Client: What is the target, and where does the binder sit?

Consultant: It is a BFD-like [2Fe-2S] binding protein from Heliophilum fasciatum, possibly just one domain. A nanobody covers a site made of helices and adjoining loops. Every structure and binding outcome here comes from computation, not experiment.

Client: The target sequence is: MAGNRTICATHDVDYLSIRKAMCAGARTTEELIKMAGVCAACDGCKTELDGILASVCGCKKVSLQAVVDAVNNGANTVEKVSEITGAGTGDGCGKCKVLIRNIIELGR

The starting nanobody is: EVQLVESGGGQVETGGSLRLSCQASGSISSFSLMAWFRQRPGKEREFVATIIIEYGTTTYGSSVKGRFTISRDNAKSTVYLQMNSLKPEDTAVYYCYAIRNSRASWGQGTQVTVSS

Modelled complex:
């Protein structure tokens, strides 16, 4: 797991808060504004939010789309998703597994 | 619909090498992932290797890690599986797998036979 860092300086919202919002179902910048409180306009947000939303696991560089696709094509457990995508298999990737479980539940 | 065509299977002695190819219809740059699975005699289909197309990230099954390498050539719309240090237990039908536009496709399979 990468170390925690501030993403939105305007509202003092950190990386882990954004990941928690994604674990609760956030998938768009608008949803991150509502659920994590990011401003979407500061340099940190403009630089980082799209990349965070597009990924499941920063340590293994696995796209969210690859995980969503695997889930929608029959990978119905965290173990199956991790096997086929590599998501959740890196050191310190415990929070990635929570996001994977949310993706399995929502199909998105 | 994406069509996937495997080639490169055959018979090889223990310790030998083979390279499998999987050619996709259309560009693979739009795929989310491509993978190899295999089905050993009397066994269920099992995961071998994946490449995440956007990042090039690779993942391997424990029984093949260190011996097999997945790679791609976007210009040829092709994914490869380099299989080194082959063992009789690697004997299987190997299947290409890919997801494009949220839809999975399987190839027809290619037989690999490793003699002792």
């Amino acid at each position: 797991m990468a170390g925690n860092r501030t993403i939105c300086a305007t509202h003092d919202v950190d990386y882990l808060s954004i990941r928690k919002a994604m674990c609760a179902g956030a998938r768009t910048t608008e949803e991150l504004i509502k659920m994590a409180g990011v401003c979407a306009a500061c340099d940190g947000c403009k630089t980082e939010l799209d990349g965070i939303l597009a990924s499941v696991c920063g340590c293994k560089k696995v796209s969210l789309q690859a995980v969503v696709d695997a889930v929608n094509n029959g990978a119905n457990t965290v173990e199956k998703v991790s096997e086929i995508t590599g998501a959740g298999t890196g050191d310190g990737c415990g929070k990635c597994k929570v996001l994977i479980r949310n993706i399995i539940e929502l199909g998105r | 619909e994406v069509q996937l065509v495997e080639s490169g299977g055959g018979q090889v002695e223990t310790g030998g090498s083979l390279r499998l190819s999987c050619q996709a219809s259309g560009s693979i740059s739009s795929f989310s992932l491509m993978a190899w699975f295999r089905q050993r005699p009397g066994k269920e289909r099992e995961f071998v290797a994946t490449i995440i197309i956007e990042y090039g990230t690779t993942t391997y099954g424990s029984s093949v890690k260190g011996r097999f390498t997945i790679s791609r050539d976007n210009a040829k719309s092709t994914v490869y599986l380099q299989m080194n240090s082959l063992k009789p237990e690697d004997t299987a039908v190997y299947y290409c797998y890919a997801i494009r536009n949220s839809r999975a496709s399987w190839g027809q399979g290619t037989q690999v036979t490793v003699s002792s």

Numbering runs sequentially along each chain. How do they meet?

Consultant: The binder's CDR2 lies along target K61 to S63 and reaches I84 to G86. Framework F37 and F47 and CDR3's Y97 also touch target I84. CDR1 and CDR3 face the helix bearing target A66, D69 and N73. Each candidate carries binder substitutions and is compared with the parent, the best design so far.

Client: What does T50S in CDR2 do?

Consultant: Predicted binding is improved, making this the parent. Serine keeps threonine's hydrogen bond to the backbone of target I84 but gives up its packing there, while binder L33 gains contact with target I84 and T85. Removing the methyl may let that leucine settle closer.

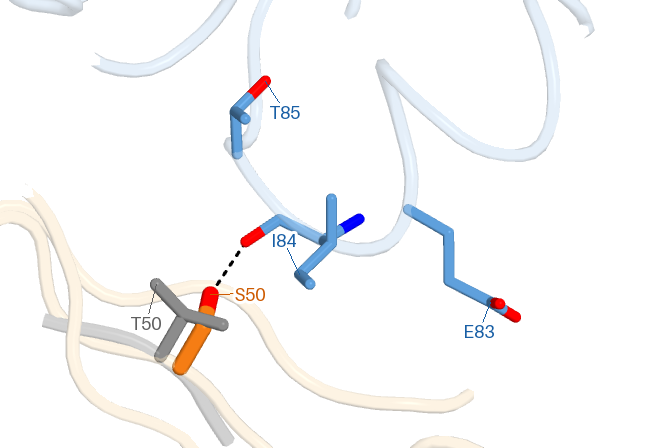
T50S beside target E83, I84 and T85, with the old side chain gray, the new one orange and target residues blue. Throughout, dashed lines are the polar contacts of just the one model drawn; a bond that most other predictions lack is treated as absent in the text.

Client: How about L33Q+Y55N+I99T+S102R, spanning all three CDRs?

Consultant: Predicted affinity falls sharply, and no reliable binding arrangement emerges. Binder L33, Y55 and I99, which lie against target I84, V62 and D69 respectively, all become more polar, and a bulky arginine replaces the serine bonded to target D69. Any of these could be responsible.

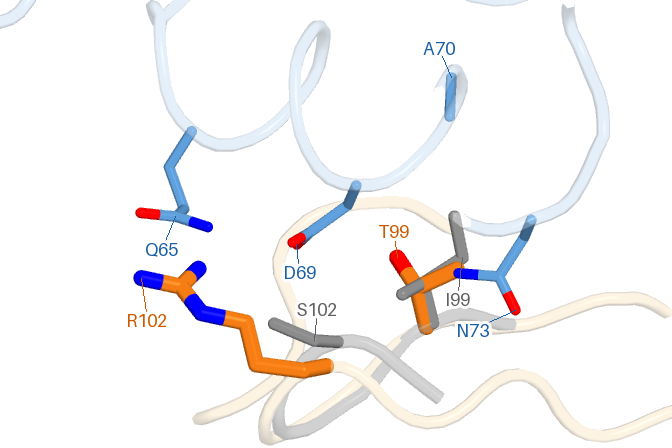
S102R and I99T overlaid on the parent's pose, near target Q65, D69, A70 and N73.

Client: And S50T+T57S+T59N in CDR2, plus I99Y in CDR3?

Consultant: The set is predicted to stabilize the complex and becomes the parent. Binder Y99 extends along the helix, touching target A70 and N73 as well as D69. Binder N59 stays against target G86 and adds a hydrogen bond to the E83 backbone. The binder's S57 keeps the bond to target K61's backbone, and its restored T50 touches target I84 and T85. The broader ring and new bond are plausible contributors, but neither is isolated.

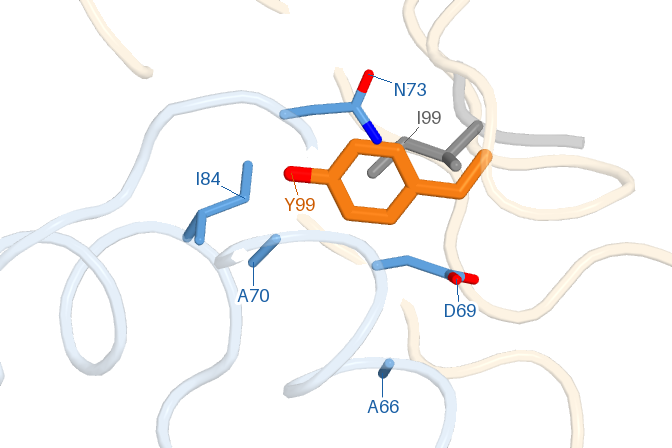
I99Y with target A66, D69, A70, N73 and I84.

Client: What happens with Y55S+S57E, both in CDR2?

Consultant: The pair is predicted to impair binding severely, leaving the nanobody's placement uncertain. Serine cannot cover target K61, V62 and S63 as tyrosine does. Glutamate might seem suited to the nearby target lysines, but the serine it replaces bonds to backbone, where a short side chain may fit better.

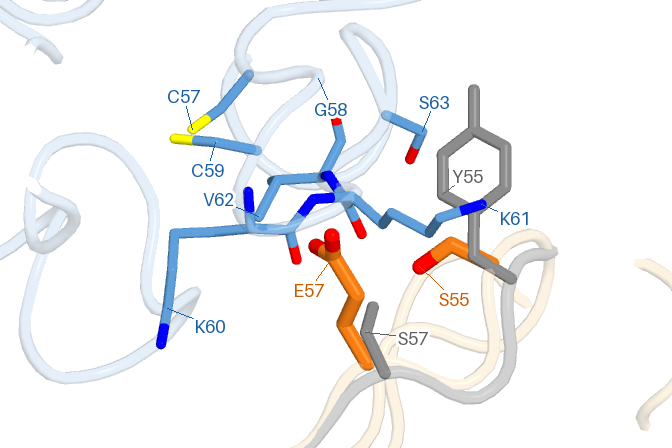
Y55S and S57E overlaid on the parent's pose, along target C57 to S63.

Client: What about I52L+N59T in CDR2 with S102G+A104E in CDR3?

Consultant: Predicted binding is greatly reduced, with no dependable model of the complex. The candidate reshapes the side chain touching target V62 and T85, removes those bonded to target E83 and D69, and puts a charge beside target N73. Their effects cannot be separated here.

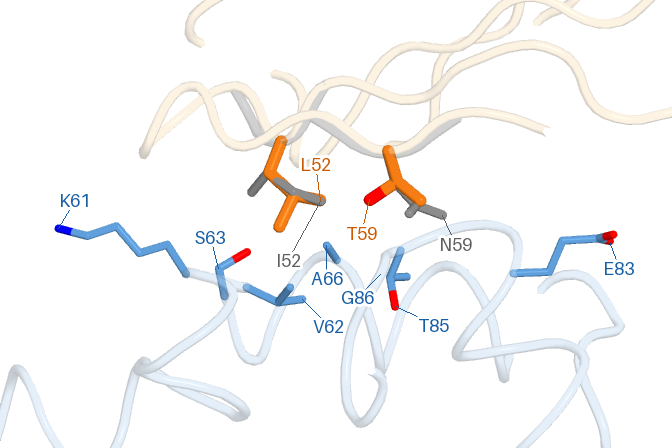
I52L and N59T overlaid on the parent's pose, near target V62, E83, T85 and G86.

Client: And I52L alone?

Consultant: Predicted affinity drops steeply, and again the binder finds no convincing position. Leucine is as large and as hydrophobic as isoleucine but branches farther from the backbone, so the fit against target V62 and T85 probably depends on shape. This substitution could by itself account for the previous result.

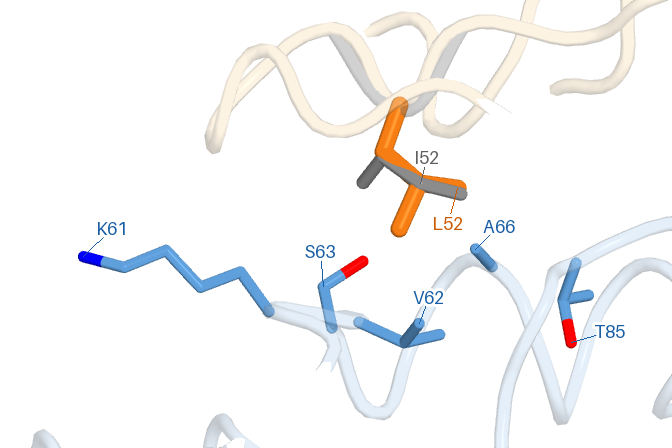
I52L overlaid on the parent's pose, near target V62, A66 and T85.

Client: What does A104E do alone?

Consultant: It is predicted to destabilize the complex, though less drastically. Alanine rests against target N73 and hydrogen-bonds to it through the backbone, whereas glutamate only grazes it. Binder S102 also loses its bond to target D69, and binder Y99 slips from target N73 toward A66. The longer, charged side chain seems to displace CDR3.

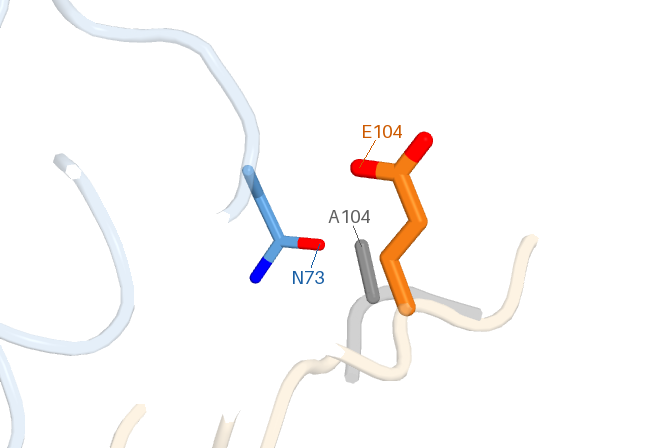
A104E beside target N73.

Client: How does S32G in CDR1 fare with Y55S?

Consultant: Predicted binding is much reduced, and the docking becomes unreliable. Binder S32 touches target Q65 and A66 and hydrogen-bonds to D69, and glycine has no hydroxyl to offer. The ring against target K61 to S63 goes too, so the glycine's share is unknown.

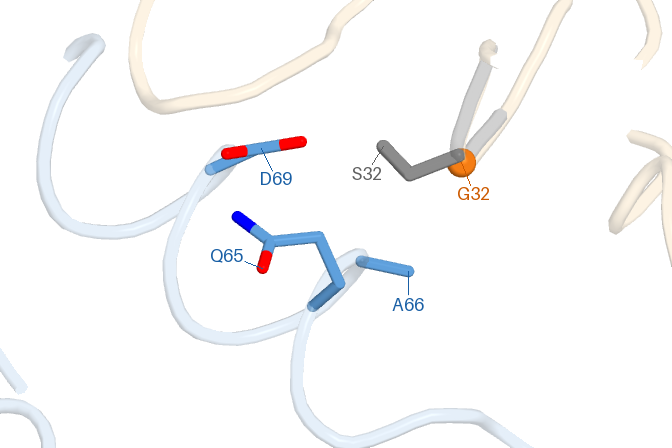
S32G overlaid on the parent's pose, near target Q65, A66 and D69.

Client: And T50Q+N59F+Y99F+S102L, across CDR2 and CDR3?

Consultant: Together they are predicted to destabilize the complex badly, leaving no trustworthy structure. Phenylalanine at binder 59 and leucine at 102 cannot make the side-chain hydrogen bonds to target E83 and D69, and glutamine may be too long for the space by target I84. Y99F keeps its ring, but cannot be judged in this company.

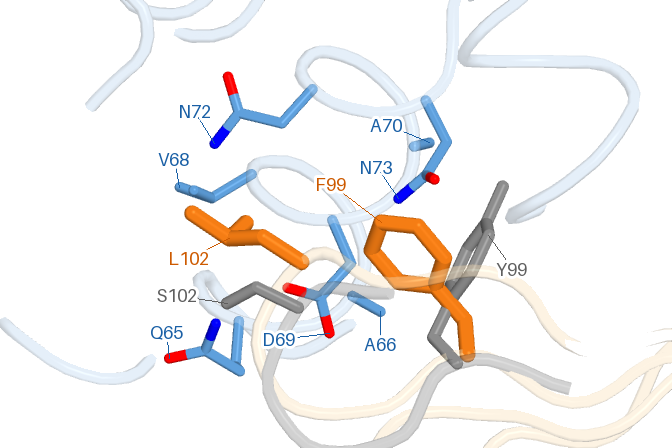
Y99F and S102L overlaid on the parent's pose, near target A66, D69, A70 and N73.

Client: What comes of Y55F+N59T+S102G+R103G, in the same loops?

Consultant: Predicted affinity falls a long way, with no settled binding mode. Binder 55 keeps a ring for target K61 to S63, but the side chains bonded to target E83 and D69 are replaced, and consecutive glycines may loosen CDR3. Whether the tyrosine's hydroxyl matters stays open.

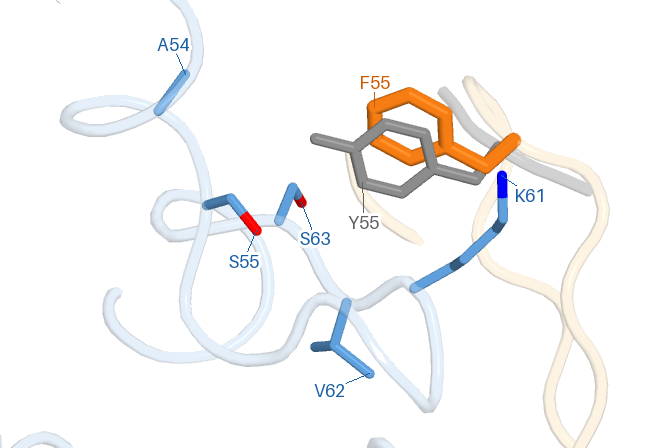
Y55F overlaid on the parent's pose, near target A54, S55 and K61 to S63.

Client: What about Y55T by itself?

Consultant: That alone is predicted to impair binding heavily, and the interface can no longer be modelled with confidence. Threonine retains a hydroxyl but lacks the reach and flat face that tyrosine lays across target K61, V62 and S63. I infer that a hydroxyl cannot stand in for the aromatic side chain.

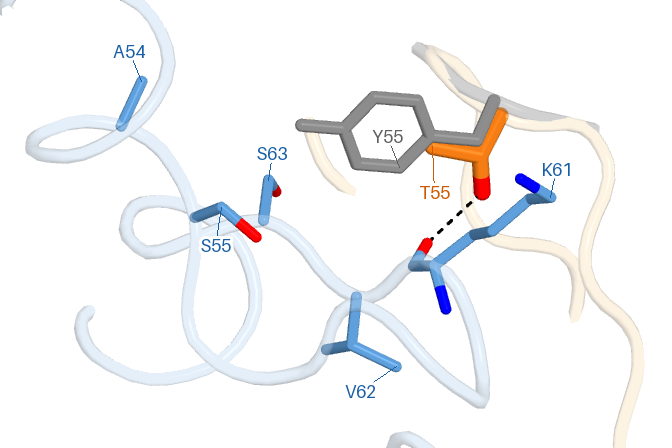
Y55T with target A54, S55 and K61 to S63.

Client: And I52K+G56D in CDR2 with S102L+A104E?

Consultant: Predicted binding is strongly reduced, and no credible complex forms in the model. Lysine brings a charge to the hydrophobic contact with target V62 and T85, leucine removes the hydroxyl bonded to target D69, and A104E is already unfavorable alone. Binder G56 has no consistent target contact, though replacing it could strain the loop.

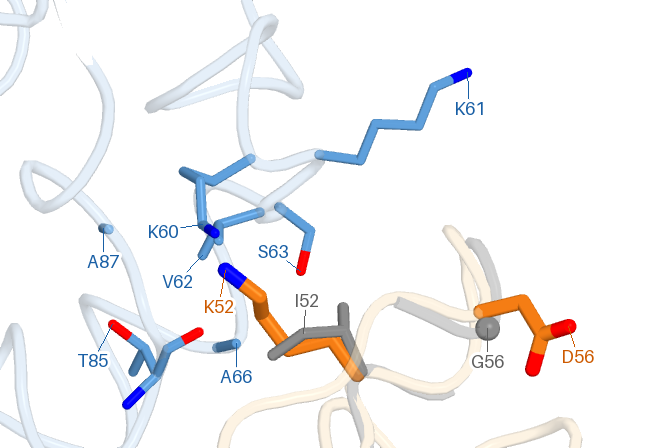
I52K and G56D overlaid on the parent's pose, near target K60 to S63 and T85.

Client: How does A35S+Y55L+S57Y+R103H, across all three CDRs, compare?

Consultant: There is a large fall in predicted affinity, with the binder's orientation unresolved. Binder A35 and R103 only brush target I84 and N73 respectively, so suspicion rests on CDR2. There leucine replaces the ring, and a bulky tyrosine replaces the serine bonded to target K61's backbone.

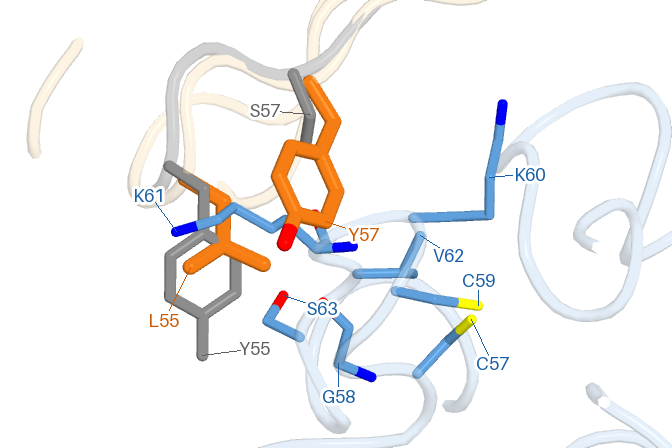
Y55L and S57Y overlaid on the parent's pose, along target C57 to S63.

Client: What about S102L+A104L in CDR3?

Consultant: These are predicted to destabilize the complex substantially. Binder L102 touches target N72 instead of hydrogen-bonding to D69 and N73, and binder L104 hardly reaches target N73. Farther off, binder L33 and Y97 lose contact with target I84. Hydrophobic bulk on this polar patch appears to shift the wider interface.

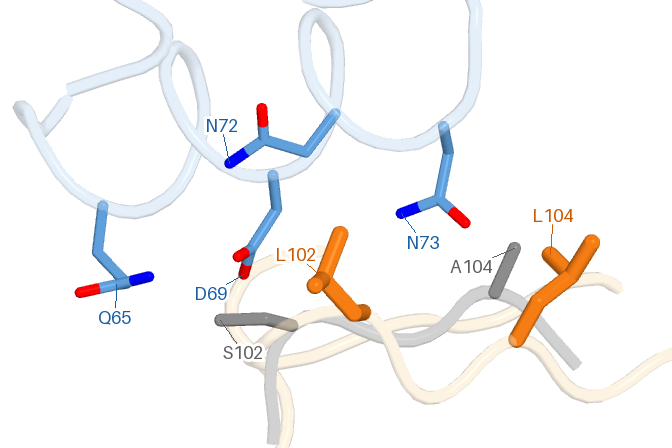
S102L and A104L with target Q65, D69, N72 and N73.

Client: And T50S+Y99F?

Consultant: The pair is predicted to improve binding and becomes the parent. Binder S50 keeps the bond to target I84's backbone while shedding threonine's packing. Binder F99 retains tyrosine's contacts with target D69, A70 and N73 and also reaches I84, whose hydrophobic side chain may suit a ring with no hydroxyl. Since T50S helps in an earlier setting, the credit cannot simply go to phenylalanine.

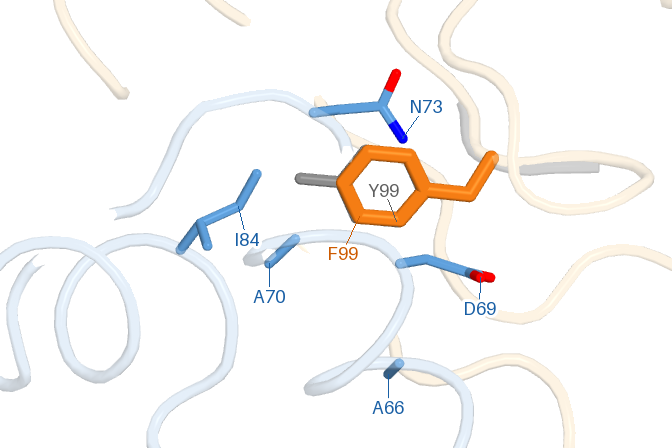
Y99F with target A66, D69, A70, N73 and I84.

Client: What does S32H+N59F do, in CDR1 and CDR2?

Consultant: Predicted affinity falls markedly, and the binding geometry becomes doubtful. Histidine may crowd target Q65 and A66 where serine bonds to D69, and phenylalanine cannot copy asparagine's bond to target E83's backbone. Either could explain it.

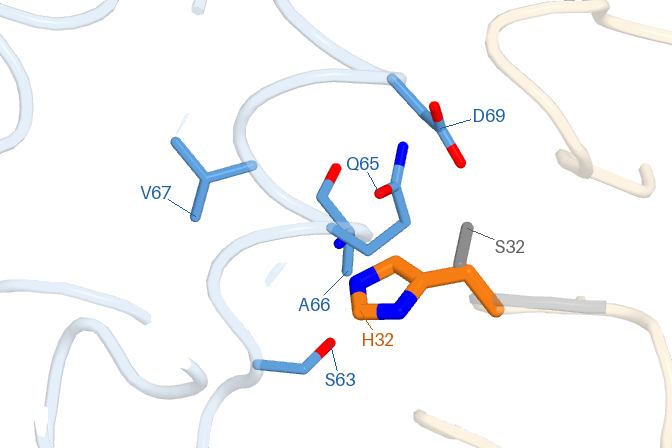
S32H overlaid on the parent's pose, near target Q65, A66 and D69.

Client: And R103N in CDR3?

Consultant: Predicted binding is essentially unchanged, so the parent stays. Arginine and asparagine both merely skim target N73, which suggests this side chain contributes little to the interface.

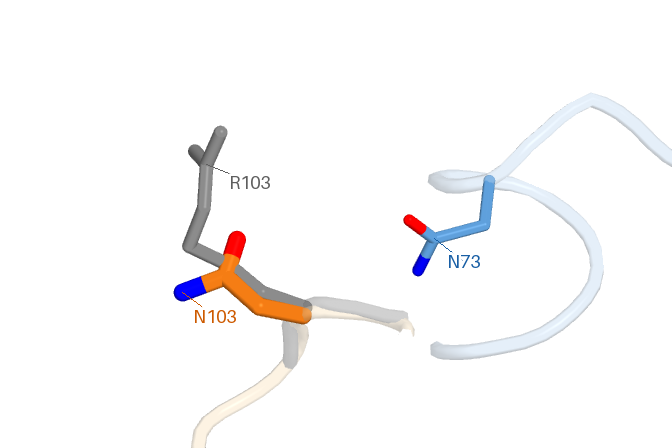
R103N beside target N73.

Client: Which design is best overall?

Consultant: The T50S+Y99F candidate, which differs from the start by T50S+T57S+T59N+I99F. Its predicted binding is greatly improved over the start, and its interface is modelled with confidence. Its sequence is: EVQLVESGGGQVETGGSLRLSCQASGSISSFSLMAWFRQRPGKEREFVASIIIEYGSTNYGSSVKGRFTISRDNAKSTVYLQMNSLKPEDTAVYYCYAFRNSRASWGQGTQVTVSS

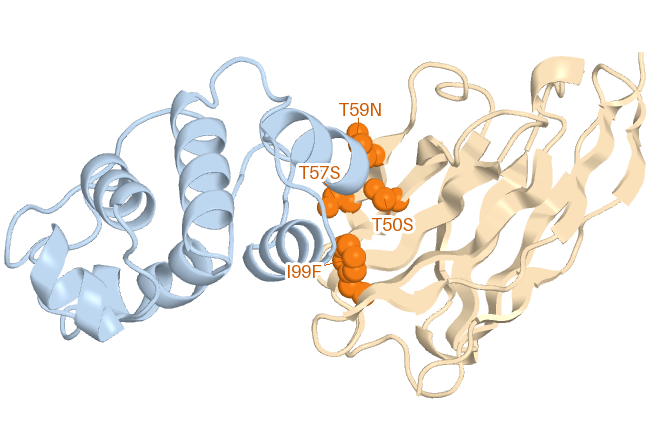
The final complex, with the target pale blue, the binder pale orange and side chains that differ from the start as orange spheres.

Client: So what does this target want from a binder?

Consultant: The predictions favor hydrophobic side chains around target I84, supplied by binder L33, F37, F47, Y97 and F99, with a small serine at 50 bonding to the target backbone. They favor isoleucine at binder 52, against target V62 and T85, and tyrosine at 55, across target K61 to S63. Even one substitution at either, I52L or Y55T, brings a large predicted loss.

Elsewhere they favor compact polar residues: binder S57 and N59 for the backbone of target K61 and E83, and binder S32 and S102 for target D69. Those preferences, like the ring at binder 99, rest on combined substitutions and are less certain. Binder 104 is best kept small beside target N73, while 103 tolerates asparagine. On these predictions, avoid reshaping binder 52, shrinking 55, or adding bulk or charge at 102 and 104, where CDR3 meets the target's helix.